Fitting a minibinder to a bacterial cystatin domain

How does a small protein hold on to a surface where oily patches lie among charged and polar groups? That is the problem posed by this site on a cystatin domain-containing protein from Limnohabitans sp. Rim8. An exposed helix and the neighbouring loop and strands mix phenylalanine, valine and isoleucine with arginine, lysine, glutamine and acidic residues.

The target sequence: MACSPPAPSAPTAPSAPSETSTIQINGPVKTLAGGWTQADSFNEDVQEAARFAVQKQAVLTQSRLIYKDVLSAQTQIIAGLNFQLKVSVTEQDLPRYARVTVWRNLQNQYSLTQWDWTND

The starting binder, 71 residues long: QSFFRDREEKREYFENAVFFAERHLKTGPSPEEIELLRNYVEKMFRDFPGEPEDDEFYYMYERIIKILDAN

Computed backbone of the complex, before any changes:
Amino acid sequence: MACSPPAPSAPTAPSAPSETSTIQINGPVKTLAGGWTQADSFNEDVQEAARFAVQKQAVLTQSRLIYKDVLSAQTQIIAGLNFQLKVSVTEQDLPRYARVTVWRNLQNQYSLTQWDWTND
Amino acid sequence: QSFFRDREEKREYFENAVFFAERHLKTGPSPEEIELLRNYVEKMFRDFPGEPEDDEFYYMYERIIKILDAN
Repeated sequence: MACSPPAPSAPTAPSAPSETSTIQINGPVKTLAGGWTQADSFNEDVQEAARFAVQKQAVLTQSRLIYKDVLSAQTQIIAGLNFQLKVSVTEQDLPRYARVTVWRNLQNQYSLTQWDWTND
Repeated sequence: QSFFRDREEKREYFENAVFFAERHLKTGPSPEEIELLRNYVEKMFRDFPGEPEDDEFYYMYERIIKILDAN
């Protein structure tokens, strides 16, 4: 709780730790770097991150993974945008689910940083 | 022995592969990343379940290869 000029009621408002600044993401919710917020699974950035992640994983593992949908999404602003997604795919006609993390840096370059198969 | 069970699955794969190439390779991919995708896409295209595609798969494959060759 940082610095406000003469706060009449409390040592509140204008006293701000810089690290709590809001960084704008296209979408209904914004949070500080280091904070995760719920994101709309149909948001275009979420969908792009998911399609990237599934294609990247398929190439890396030489697997027949076909992107199907995003079941849930959270985003975090940290030197760019970090996505934590639950995605559904098919592998040889079987539904499969994964929790994935994708980072889009400030230069809009994507990285698949984690892929964990789940039982959704 | 094919990676794909039917044409719809192959179509979905190539639609995502085109998306990946057109959207993510123009933003500074490494040469290693380009060659990895090239090898995978060619493998997937040649792993055809026995029916040559008229325009759809060949067109998508060519779009990807042209992007890879430009990098």

The binder meets the site with its first two helices and its N-terminal loop. Each trial makes one substitution in the working design, the best binder so far, and is compared with it. All structures here are computed, so every effect on binding is a prediction rather than a measurement.

Ala17, in the binder's first helix, only grazes target Gln55. Is the binder predicted to be worse after Ala17Gly?

Result: Yes, predicted binding is worse, and Ala17 stays. The variant has no reliable pose. Glycine tends to destabilize helices, so the cost may lie in the binder's own structure.

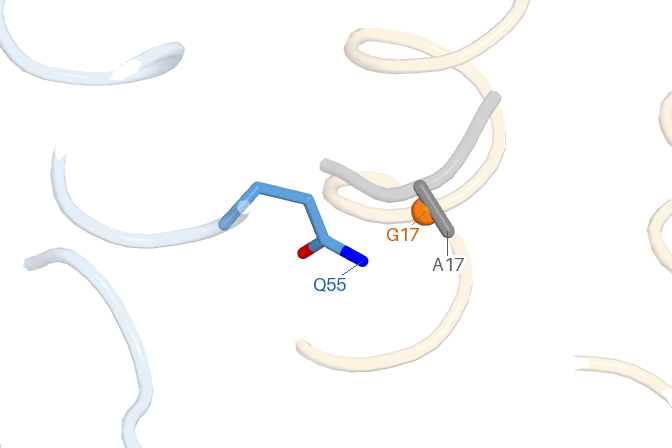
Ala17Gly overlaid on the earlier pose near target Gln55, with the old side chain gray, the new one orange and target residues blue. Throughout, dashed lines are the polar contacts of just the one model drawn; the description keeps to bonds found in a majority of the models.

Phe19, on the same helix, rests against target Glu48 and Arg51. Can Phe19Trp be regarded as beneficial?

Result: Yes, it is predicted to help, and it joins the working design. Tryptophan keeps those partners and reaches target Phe52, while binder Tyr13 settles against target Ile66. The larger ring probably covers more of the target helix.

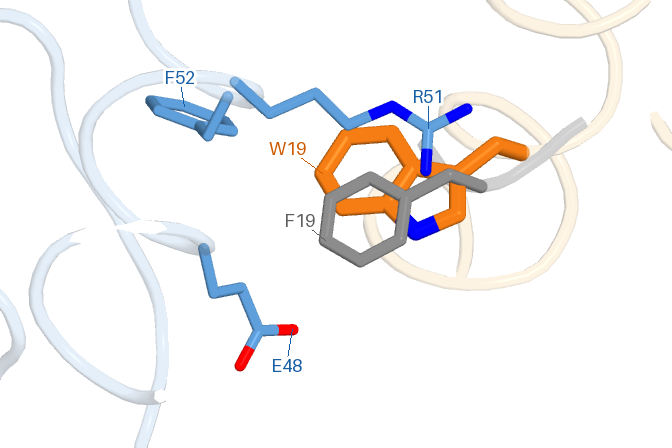
Phe19Trp with target Glu48, Arg51 and Phe52.

Tyr40, in the binder's second helix, lies against target Ala58, Val59 and Gln62 and hydrogen-bonds to the backbone of Ser63. What is the call on Tyr40His: keep, cut or indifferent?

Result: Indifferent; predicted binding is flat, so tyrosine stays. Histidine preserves these interactions, although some contacts elsewhere shift. A smaller polar ring seems able to do the same job.

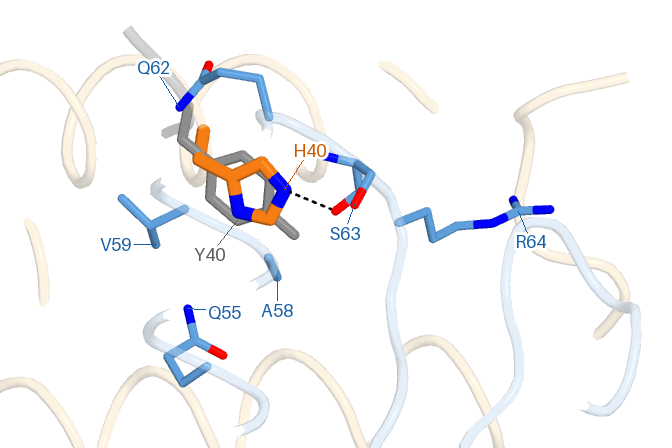
Tyr40His with target Ala58, Val59, Gln62 and Ser63.

Phe20, in the first helix, sits on target Phe52, Gln55 and Lys56. Does Phe20Tyr make for a worse binder?

Result: No, it is predicted to bind better and is carried forward. Tyrosine extends the packing to target Val59, and binder Tyr40 gains a hydrogen bond to target Gln55. A ring with a polar tip plausibly suits this partly oily, partly polar patch.

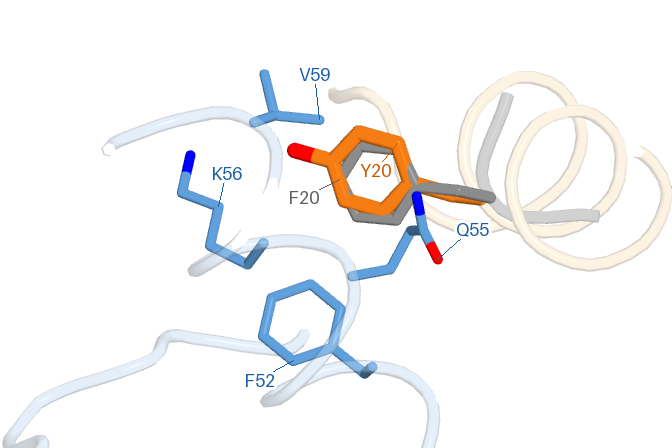
Phe20Tyr with target Phe52, Gln55, Lys56 and Val59.

Binder Tyr40 now combines that bond to target Gln55 with packing against Ala58, Val59 and Gln62. Is Tyr40Lys beneficial?

Result: No, it is predicted to be highly detrimental and is discarded. No dependable pose emerges. Since histidine was tolerated, the position seems to need a flat ring, which a flexible, charged chain cannot imitate.

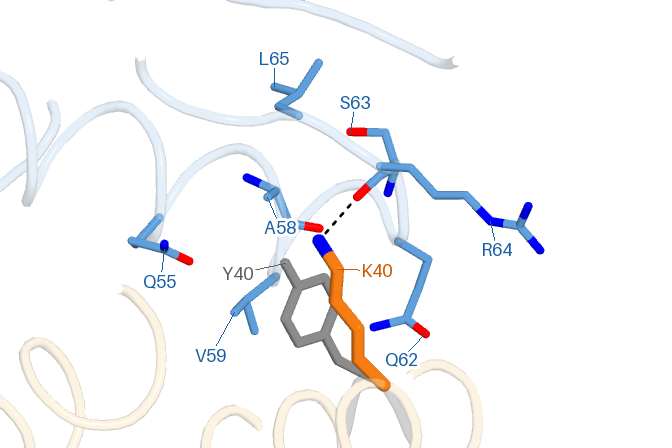
Tyr40Lys with target Gln55, Ala58, Val59 and Gln62.

Asn39, in the second helix, hydrogen-bonds to target Gln62. Should Asn39Pro be kept or cut, or does it make no difference?

Result: Cut; predicted binding worsens sharply. Proline makes no lasting contact, and binder Tyr40 loses its bond to target Gln55. Lacking a backbone amide hydrogen, proline probably distorts the helix beside that important ring.

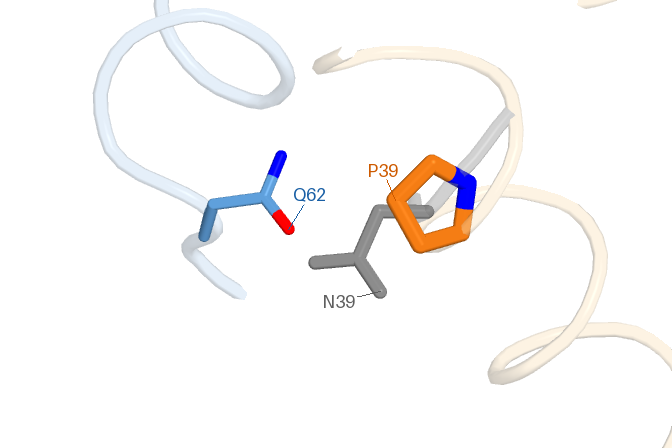
Asn39Pro with target Gln62.

Phe48, in a binder loop, has no persistent contact with the target. Is the binder worse after Phe48Met?

Result: Yes, it is predicted to bind worse, so phenylalanine remains. Methionine also stays off the target, and contacts rearrange elsewhere. Direct contacts do not explain the loss; the ring may support the binder's fold.

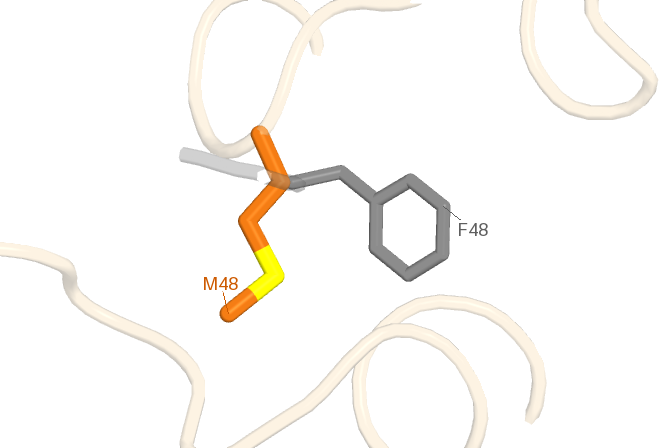
Phe48Met, with no target residue close enough to be drawn.

Lys43, in the second helix, just brushes target Gln62. Does Lys43Arg benefit engagement of the target?

Result: No, it is detrimental in the model and is dropped. Arginine hydrogen-bonds to the backbone of target Gln62 but brings its positive charge close to target Arg64. Repulsion may outweigh the new bond.

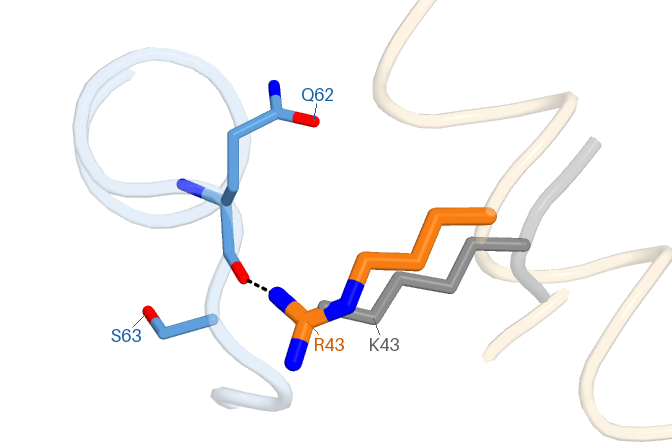
Lys43Arg with target Gln62 and Ser63.

Phe3, in the binder's N-terminal loop, makes only glancing contact with target Arg64 and Asp93. Keep, cut or indifferent for Phe3Tyr?

Result: Keep; predicted binding improves, and Tyr3 enters the working design. Its backbone hydrogen-bonds to target Arg64. Phenylalanine made that bond in the starting design too, so the contacts leave the added hydroxyl's role unclear.

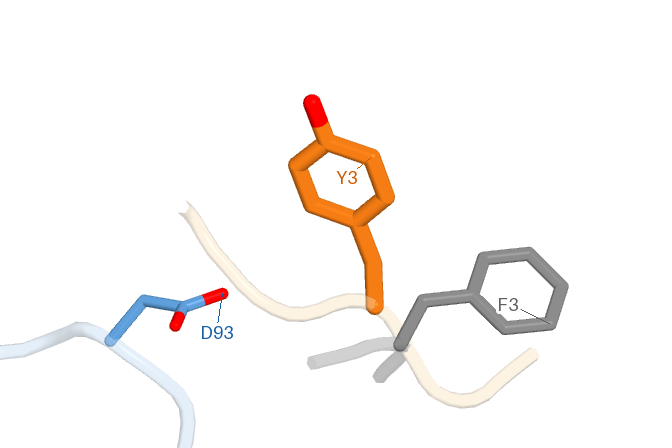
Phe3Tyr with target Asp93.

Glu33, in the second helix, forms a salt bridge with target Lys56. Is binding worse after Glu33Asp?

Result: No, predicted binding is about the same, and glutamate stays. The shorter aspartate hardly reaches target Lys56, which suggests that this salt bridge contributes little.

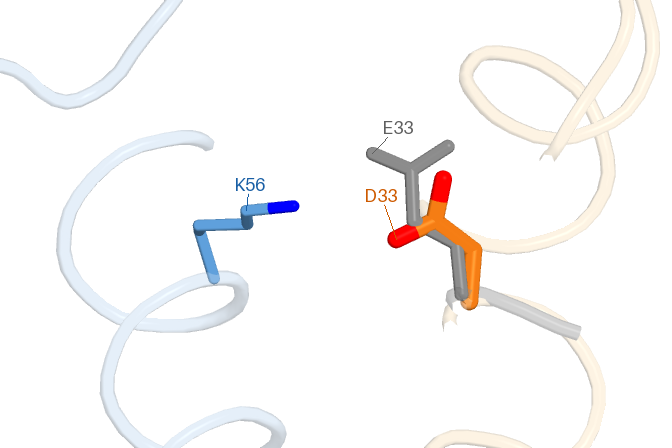
Glu33Asp with target Lys56.

Leu36, also in the second helix, hydrogen-bonds through its backbone to target Gln62. Can Leu36Ala be counted as beneficial?

Result: No, it is predicted to be detrimental, and leucine is retained. The backbone bond survives, but binder Phe4 loses its packing on target Arg64. Leucine's bulk may help seat the binder, though the local contacts do not show how.

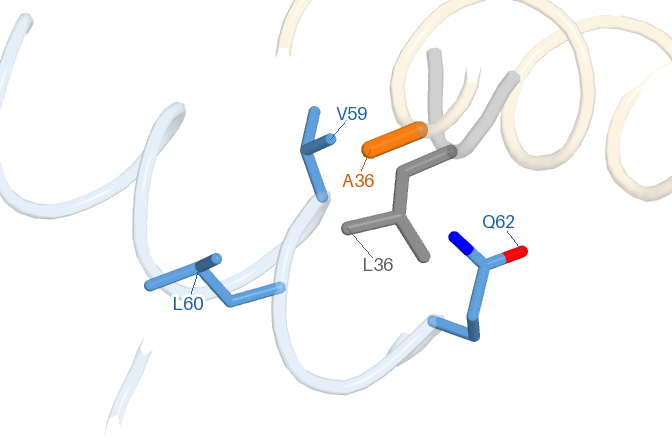
Leu36Ala with target Val59, Leu60 and Gln62.

Tyr13, in the first helix, leans on target Arg64 and Ile66. What is the verdict on Tyr13Phe: keep, cut or indifferent?

Result: Cut; predicted binding is much worse. Phenylalanine leaves target Ile66 and only skims Arg64, and binder Tyr40 loses its bond to target Gln55. The only chemical difference is the hydroxyl, which presumably helps hold the ring in place.

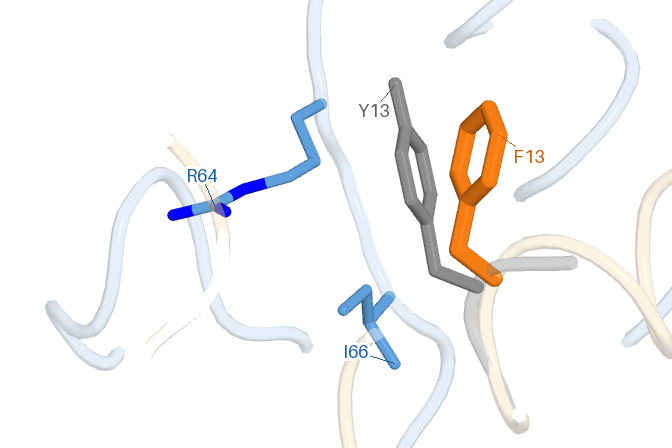
Tyr13Phe with target Arg64 and Ile66.

Phe4, in the N-terminal loop, packs against target Arg64. Does Phe4Glu leave the binder worse off?

Result: Yes, it is predicted to bind far worse and is rejected. Glutamate forms no stable contact, despite being opposite in charge to the arginine. Target Arg64 appears to be better served here by a ring to lie against.

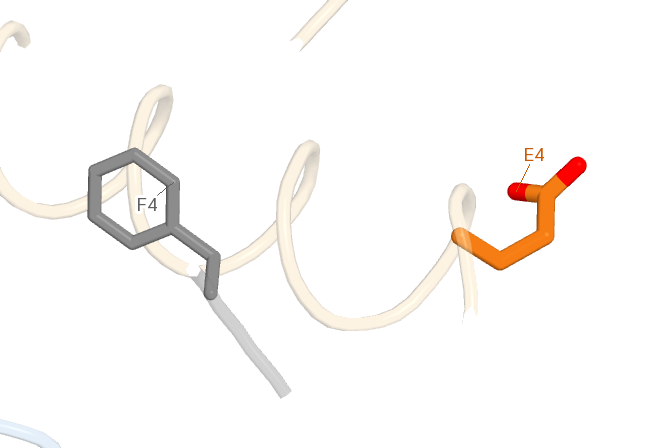
Phe4Glu with the old binder overlaid on the new pose, and no target residue near enough to be drawn.

Glu9, in the first helix, touches target Ile66 and sits near the like charge of target Asp93. Is Glu9Phe beneficial?

Result: No, the model finds it detrimental, so Glu9 stays. The ring packs on target Arg64 and Ile66, but binder Phe4 loses target Arg64 and binder Tyr20 loses target Val59. The new ring may compete with Phe4, costing more than removing the repulsion gains.

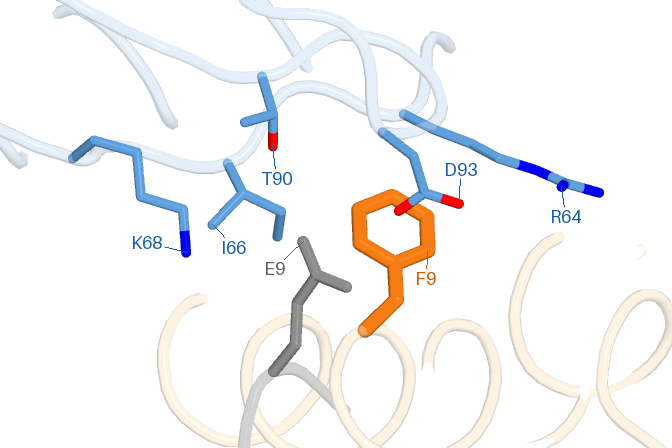
Glu9Phe with target Arg64, Ile66, Lys68, Thr90 and Asp93.

Asn16, in the first helix, hydrogen-bonds to target Arg51. Is Asn16His one to keep, one to cut or a matter of indifference?

Result: Cut; predicted binding falls steeply. Histidine still bonds to target Arg51, but binder Glu12 loses its salt bridge with target Lys68, and binder Tyr20 slips off target Val59. The bulkier side chain probably nudges the helix out of position.

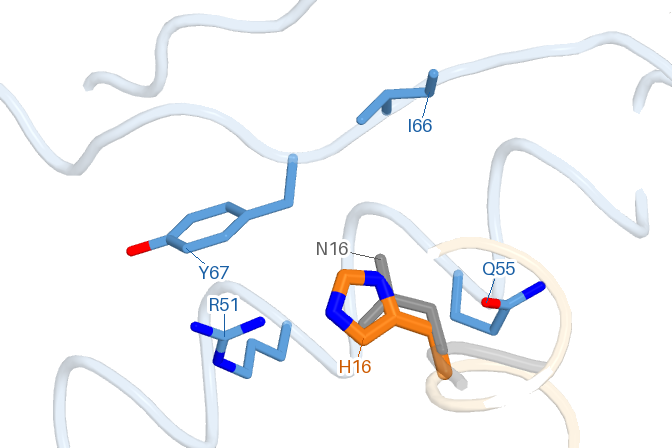
Asn16His with target Arg51, Gln55, Ile66 and Tyr67.

Thr27, at the end of the first helix, has only a faint contact with target Gln109. Is the binder worse after Thr27Ser?

Result: No, it is predicted to bind about the same, and threonine stays. Serine makes the same faint contact, so the methyl group seems to matter little at this edge.

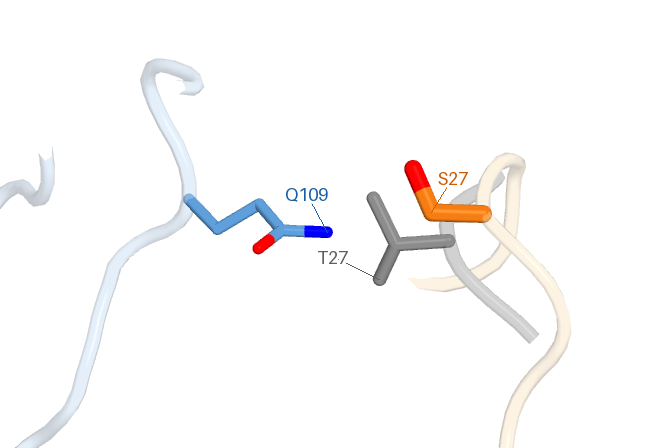
Thr27Ser with target Gln109.

Binder Tyr20 covers target Phe52, Gln55, Lys56 and Val59. Can Tyr20Arg be regarded as beneficial?

Result: No, it is predicted to be severely detrimental, and tyrosine remains. The model cannot place the variant with confidence. Phenylalanine and tyrosine both offer this patch a ring, whereas arginine likely packs poorly and brings positive charge toward target Lys56.

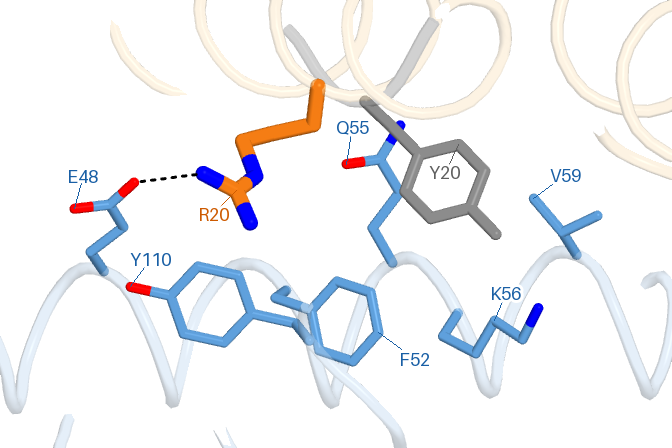
Tyr20Arg with target Phe52, Gln55, Lys56 and Val59.

The best design carries Phe3Tyr, Phe19Trp and Phe20Tyr. It is predicted to bind far better than the starting binder, and its interface is modelled with confidence.

The final sequence: QSYFRDREEKREYFENAVWYAERHLKTGPSPEEIELLRNYVEKMFRDFPGEPEDDEFYYMYERIIKILDAN

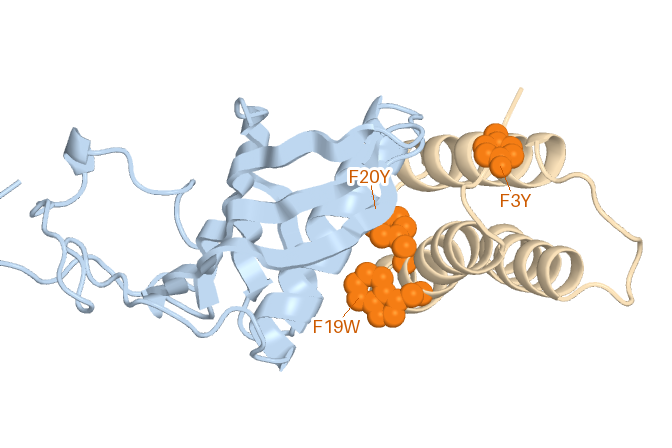
The whole final complex, with the target pale blue, the binder pale orange and the side chains that differ from the start as orange spheres.

For this target, the predictions favor aromatic rings laid along its exposed helix. On the binder, that means tryptophan at position 19 against target Glu48, Arg51 and Phe52, tyrosine at 20 spanning target Phe52 to Val59, and tyrosine or histidine at 40 over target Ala58, Val59 and Gln62. Around target Arg64 and Ile66, they favor binder Tyr3, Phe4 and Tyr13, the last with its hydroxyl intact. Binder position 16 does better with compact asparagine than with histidine facing target Arg51, while positions 27 and 33 tolerate slightly smaller side chains.

The predictions argue against replacing the binder's rings at 4, 20 or 40 with charged side chains, adding a ring at 9, or putting arginine at 43 near target Arg64. They also disfavor glycine at 17 and proline at 39 within the helices, and favor leaving binder Leu36 and Phe48 in place, even though those side chains show little direct grip on the target.